# A minibinder against a DsrE family protein

The starting design is an 88-residue minibinder that lays two helices across a mostly helical surface of its target, an archaeal DsrE family protein.

Starting design: NPEDERLGRMRKLLRTFLEASARAIKRAKASPEQQEAVRKMALKLLEAIFDPGKRDAALRELERFVRAFPPYNGEERAAIYAELAKAQ

Target: MEERKKAYTIAIGDGAYTTERPYTMLRFAYTALLEGHTVNIFLVESGIFVGKKNQDPTTYDNVGKWLKDVIEEGANVKACGVCMKARGLSEDELLEGIKKTTMNGFLGMCEEADNIIFS

In silico complex, binder last:
Amino acid sequence: MEERKKAYTIAIGDGAYTTERPYTMLRFAYTALLEGHTVNIFLVESGIFVGKKNQDPTTYDNVGKWLKDVIEEGANVKACGVCMKARGLSEDELLEGIKKTTMNGFLGMCEEADNIIFS
Amino acid sequence: NPEDERLGRMRKLLRTFLEASARAIKRAKASPEQQEAVRKMALKLLEAIFDPGKRDAALRELERFVRAFPPYNGEERAAIYAELAKAQ
């Protein structure tokens, strides 16, 4: 039986090192990509900082490096522009490959998805 | 921190494995079964990054996989072996 490719949309709302949820979602994303699925990631609210350049945590595993790895494995990652403006994060502070988007863009990601996870 | 350094080496090993495997799959037009074998090995490596008790077994399995996987050329095997050695 042929295995079917599915599309996952994952919204990450927690700040990079405030909970373990961003880390857990990146583990899931990587697993899904290796299983051959499409993964779209929407960084929203404080989750935009998961996509920030030059993260250098001392105690916690570096979620920026994990996000870079999932981008290289094919994840489509977008960040909420309104959330960025509200929190003072500029587009040039985002990791390479992350595009700014809107709530309409998030809706489009959800319309493509077979599964939607808001974390 | 020695654990942080090993995690970094394991992450690089996984990326090197995936990159080398993608090149070999494309060049050799690897069968669906061969592609699935690569995915399963990659998943074991990813799990081993997050579960220290599985790391030694996953690295041993990877070594056997690289030796026995026909699509690889010598450059690809050497690249994976070099990173495997650093992760052990």

All structures and binding changes described here come from computation, and none has been checked by experiment.

On binder helix 1, L14 and L18 rest against target Y30, while R11 and R15 form salt bridges with target D69 and E72, respectively. On binder helix 2, R39, A42, L43 and L46 gather around target L34, and L46, I49 and F50 meet target W66. Each variant is made from and compared with the baseline, the best design up to that point.

## Helix 1 and the acidic patch

What does E19R, a charge reversal on helix 1, do to binding?

Prediction: E19R is predicted to bind far better. Binder E19 holds a negative charge close to target E72, whereas arginine forms a salt bridge with it, and binder R15 now also packs against that glutamate. Turning repulsion into attraction probably explains the gain. E19R joins the baseline.

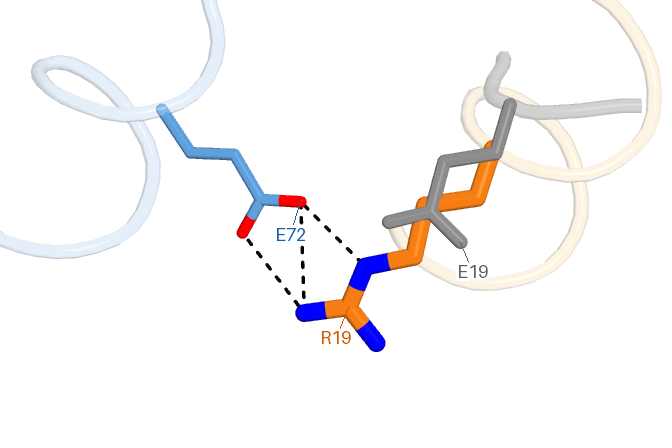
E19R beside target E72, with the old side chain in gray, the new one in orange and the target in blue. Dashes in these pictures mark polar contacts in a single prediction; the discussion ignores those that don't recur across predictions.

How does R15L, one helical turn away, fare?

Prediction: R15L is strongly disfavored by the calculation. Binder R15 hydrogen-bonds to target Y30, lies against D69 and E72, and forms salt bridges with E72 and E73. Leucine can supply none of the polar interactions, which may be why the variant cannot be placed reliably on the target.

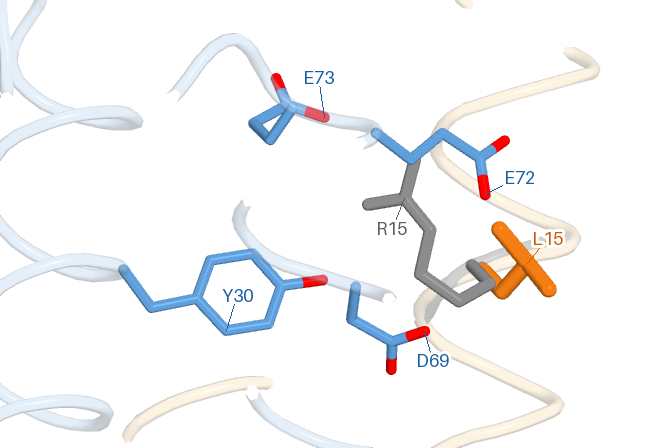
R15L overlaid on the baseline pose, with target Y30, D69, E72 and E73.

What happens with R15L+L43N, which adds a mutation on helix 2?

Prediction: R15L+L43N is predicted to bind far worse. Besides removing the arginine, it puts a polar asparagine where binder L43 touches target T31, L34 and E35. No dependable binding mode emerges, and since R15L is already so damaging alone, the effect of L43N is unclear.

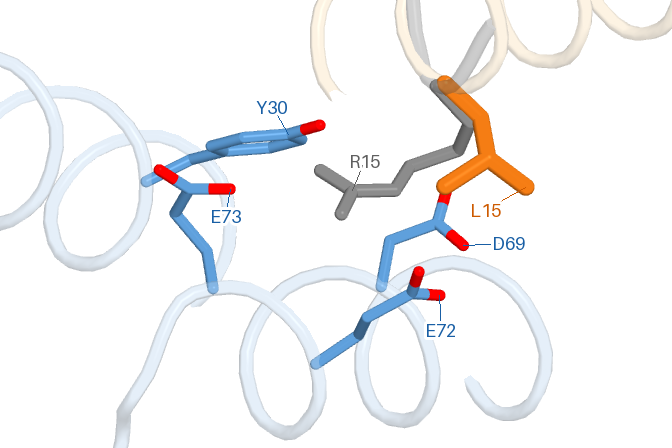
R15L from the double variant, overlaid on the baseline pose with target Y30, D69, E72 and E73.

## The target loop and the center of the interface

How does L7M, near the start of helix 1, compare with the baseline?

Prediction: L7M is predicted to bind worse. Binder L7 only grazes target D61, and methionine just brushes Y23 and D61, while binder R15 gains a salt bridge with target D69. These contacts do not explain the decline.

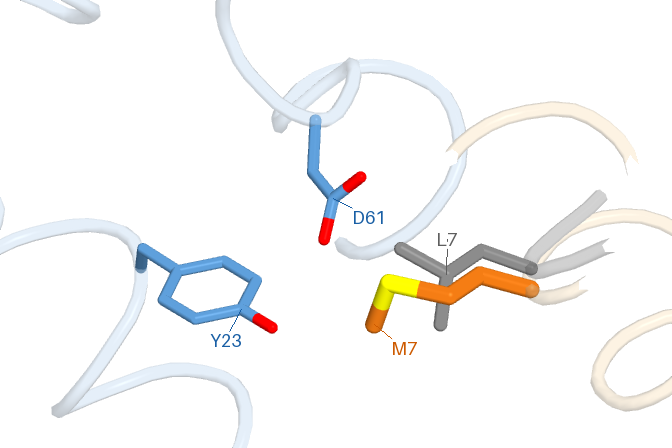
L7M with target Y23 and D61.

What is the effect of L46V on helix 2?

Prediction: L46V is predicted to destabilize the complex greatly. Binder L46 nestles among target Y30, T31, L34 and W66. Valine is shorter and less suited to a helix, so it plausibly leaves this site underfilled, although the variant's placement is too uncertain to show its contacts.

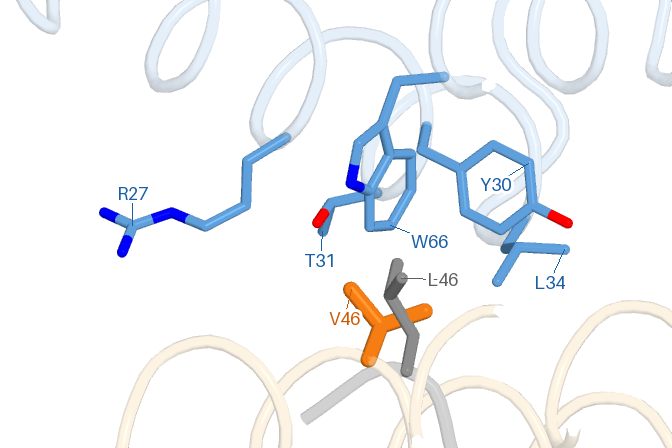
L46V among target R27, Y30, T31, L34 and W66.

What follows when D4L swaps an acidic side chain for a hydrophobic one?

Prediction: D4L is predicted to be beneficial. Binder D4 scarcely reaches target T58, but leucine settles against T59, Y60 and D61 in the same target loop. The added packing probably helps, as may removing a negative charge near target D61. The baseline becomes D4L+E19R.

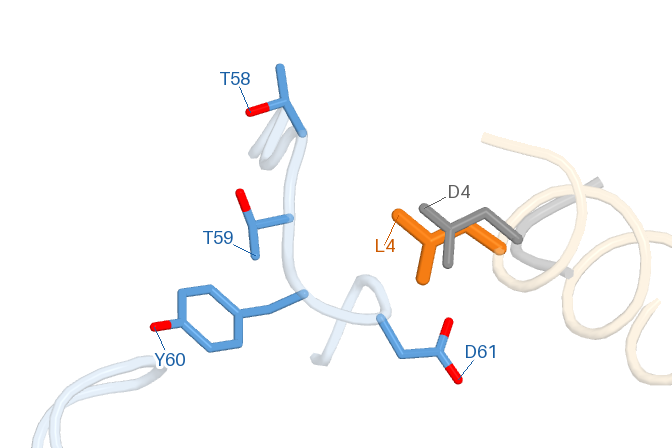
D4L beside target T58, T59, Y60 and D61.

Does N1H, at the binder's amino terminus, shift binding?

Prediction: With N1H, predicted binding is essentially unchanged. Asparagine makes only glancing contact with target T58, while histidine hydrogen-bonds to that residue's backbone and leans on T59. Contacts made by a potentially mobile chain end may be worth little. The mutation is not kept.

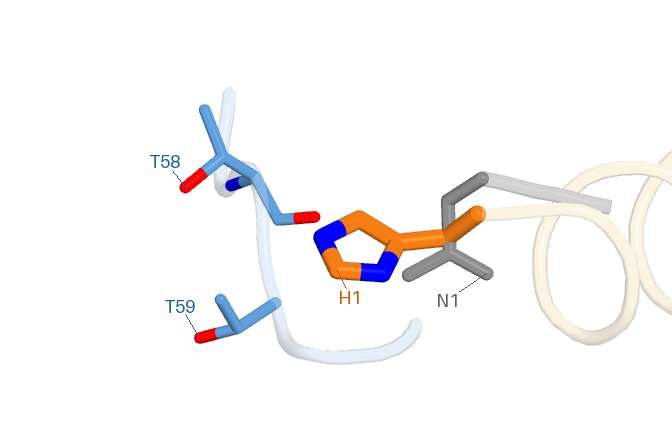
N1H with target T58 and T59.

How does the complex respond to R11S on helix 1?

Prediction: R11S is predicted to be highly deleterious. Binder R11 stretches along target K65, W66 and D69 and pairs with the charge of D69. Serine leaves no well-defined binding mode, suggesting that the packing and salt bridge outweigh any repulsion between arginine and target K65.

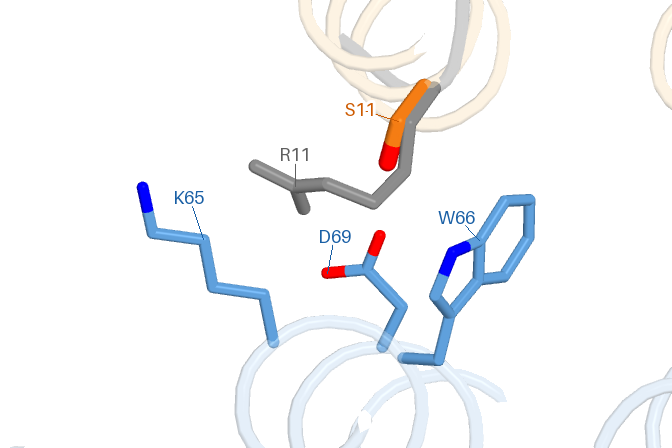
R11S overlaid on the baseline pose, with target K65, W66 and D69.

What does L46V do now that the baseline includes D4L?

Prediction: L46V is again predicted to bind far worse. This time its contacts can be read: leucine presses against target Y30, T31 and W66, whereas valine hardly reaches T31 and L34. This supports the inference that valine is too short for the site.

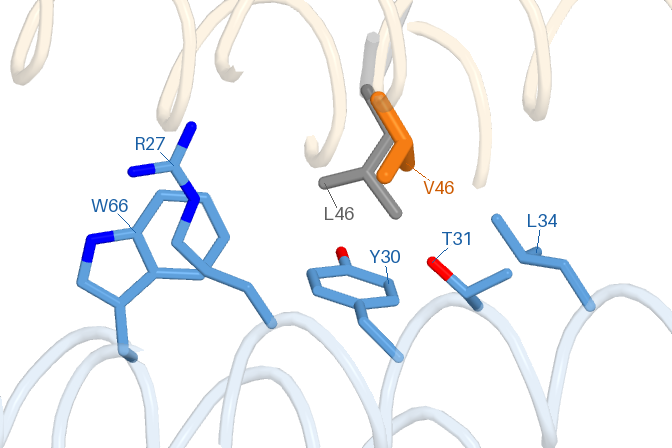
L46V with target R27, Y30, T31, L34 and W66.

## The flanks of helix 1

What comes of placing two charges on helix 1 with G8E+A22K?

Prediction: G8E+A22K is favored by the calculation. Neither original residue has a consistent target contact. Binder E8 now forms a salt bridge with target K65, binder K22 forms another with target E73, and binder R39 picks up packing against target L34. Both new charges complement their surroundings, and replacing glycine may also steady the helix, but neither mutation can be credited alone. Both enter the baseline.

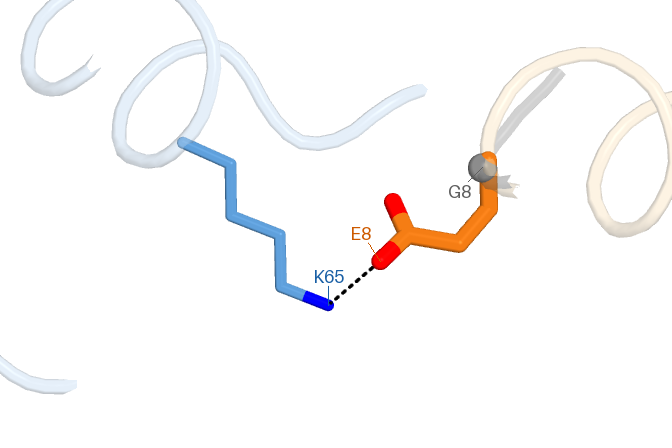
G8E from the double variant, with target K65.

## Helix 2 around target L34

What is the result of enlarging a side chain with A42W?

Prediction: With A42W, predicted binding is reduced. Tryptophan touches only target L34, just as alanine does. Binder R15 gains a salt bridge with target D69 and binder L18 reaches target E73, but binder L46 loses contact with target W66. The large ring may shift the helix at the expense of central packing.

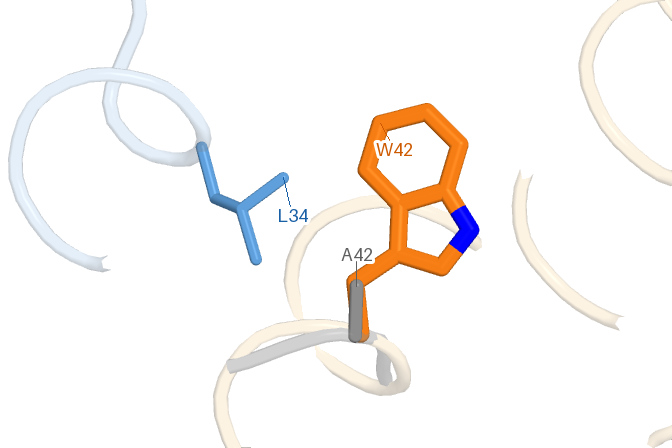
A42W next to target L34.

How does tryptophan fare one turn along, in L46W?

Prediction: L46W is predicted to bind worse. Tryptophan retains packing with target Y30, L34 and W66, adds R27 and hydrogen-bonds to T31, and binder R15 and L18 gain contacts with the acidic patch. However, binder L7, L18 and A42 lose their respective contacts with target D61, Y30 and L34. Making room for the ring appears to disturb the fit elsewhere.

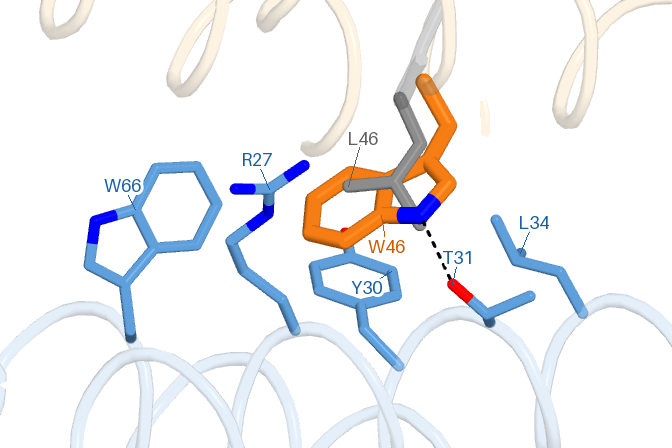
L46W among target R27, Y30, T31, L34 and W66.

What does the aromatic substitution L43F do?

Prediction: L43F is predicted to destabilize the complex. Phenylalanine keeps leucine's contacts with target T31 and E35 but gives up the one with L34. A flat ring seems to match this surface less closely than a branched aliphatic chain.

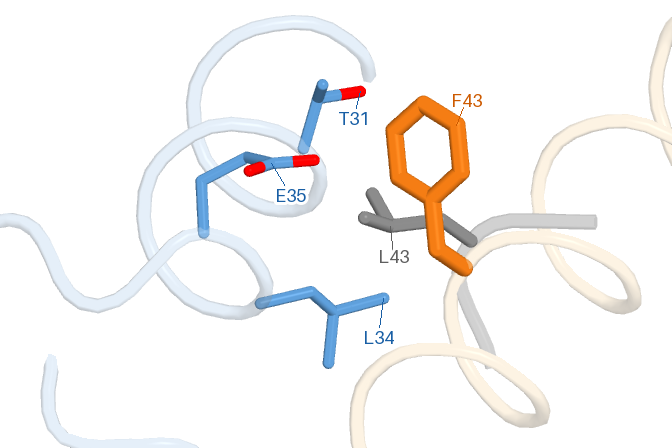
L43F with target T31, L34 and E35.

## Around target K65, and a binder loop

How does E8P affect the complex?

Prediction: With E8P, predicted binding is sharply reduced. The salt bridge with target K65 gives way to a faint contact with D61. Binder L46 also parts from target L34, and binder F50 from target Y23. Proline lacks the backbone hydrogen that helices use for bonding, so distortion of helix 1 may compound the loss of charge.

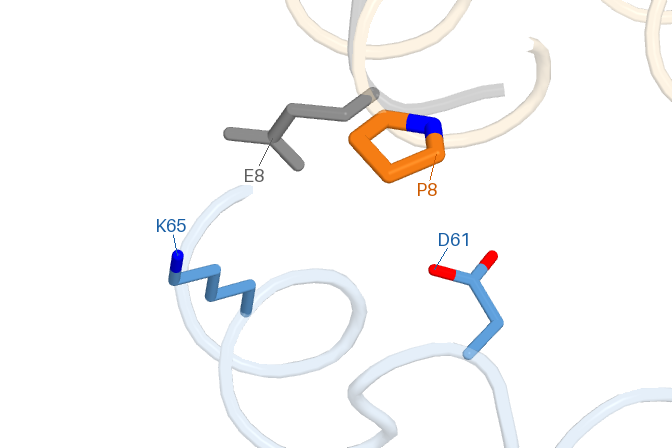
E8P with target D61 and K65.

What about P70E, in a binder loop?

Prediction: P70E is predicted to be roughly neutral. Neither proline nor glutamate makes lasting contact with the target, which probably accounts for the indifference. The baseline keeps its proline.

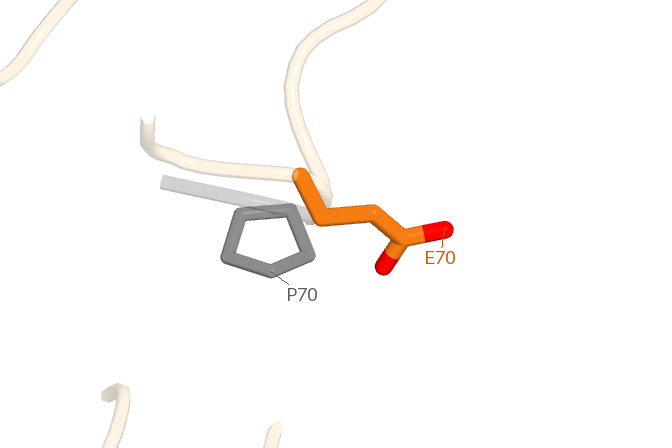
P70E, with no target residue near enough to be drawn.

What happens when R11W puts an aromatic ring on helix 1?

Prediction: R11W is strongly disfavored by the calculation. Tryptophan lies against target Y30 and W66 but forfeits arginine's salt bridge with D69 and its packing with K65 and D69. Binder R15 takes up a bridge to target D69, yet loses its hydrogen bond to Y30 and its packing with E72, and binder L4 loses contact with target T59. Together with R11S, this suggests that the position needs arginine's combination of reach and charge.

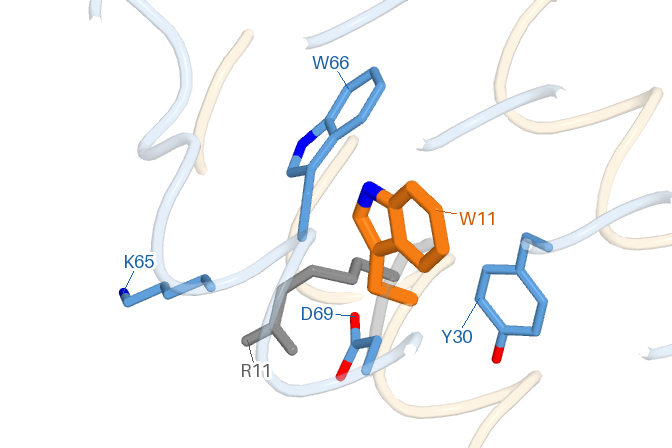
R11W with target Y30, K65, W66 and D69.

## The interface as a whole

The best design of the series is D4L+G8E+E19R+A22K. It is predicted to bind far better than the starting design, and its interface is modelled with confidence.

Its sequence: NPELERLERMRKLLRTFLRASKRAIKRAKASPEQQEAVRKMALKLLEAIFDPGKRDAALRELERFVRAFPPYNGEERAAIYAELAKAQ

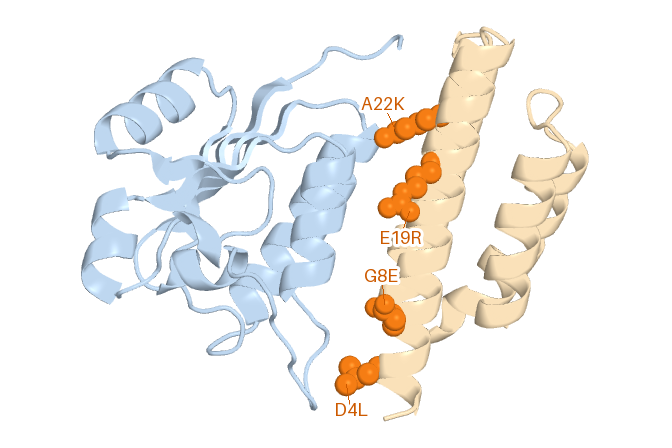
The final complex, with the target in pale blue, the binder in pale orange and the side chains changed by D4L+G8E+E19R+A22K as orange spheres.

Against this target, the predictions favor a closely fitted hydrophobic center bordered by complementary charges. On binder helix 1, that means long, positive side chains at 11, 15 and 19, facing target D69, E72 and E73. Binder E8 and K22, favored as a pair, extend the charge matching to target K65 and E73, while leucine at binder position 4 covers the target loop from T59 to D61.

In the center, the calculation prefers leucine at binder positions 43 and 46 and the small alanine at 42, all around target L34. Size seems especially important at 46, where both valine and tryptophan are disfavored. Binder L14, L18, I49 and F50 complete the modelled packing around target Y30 and W66, although no variant tests them.

The predictions argue against a negative charge facing target E72, giving up binder R11 or R15, aromatic bulk at binder positions 42, 43 or 46, methionine at 7 and proline at 8. An added contact does not by itself improve predicted binding, particularly when it costs packing elsewhere.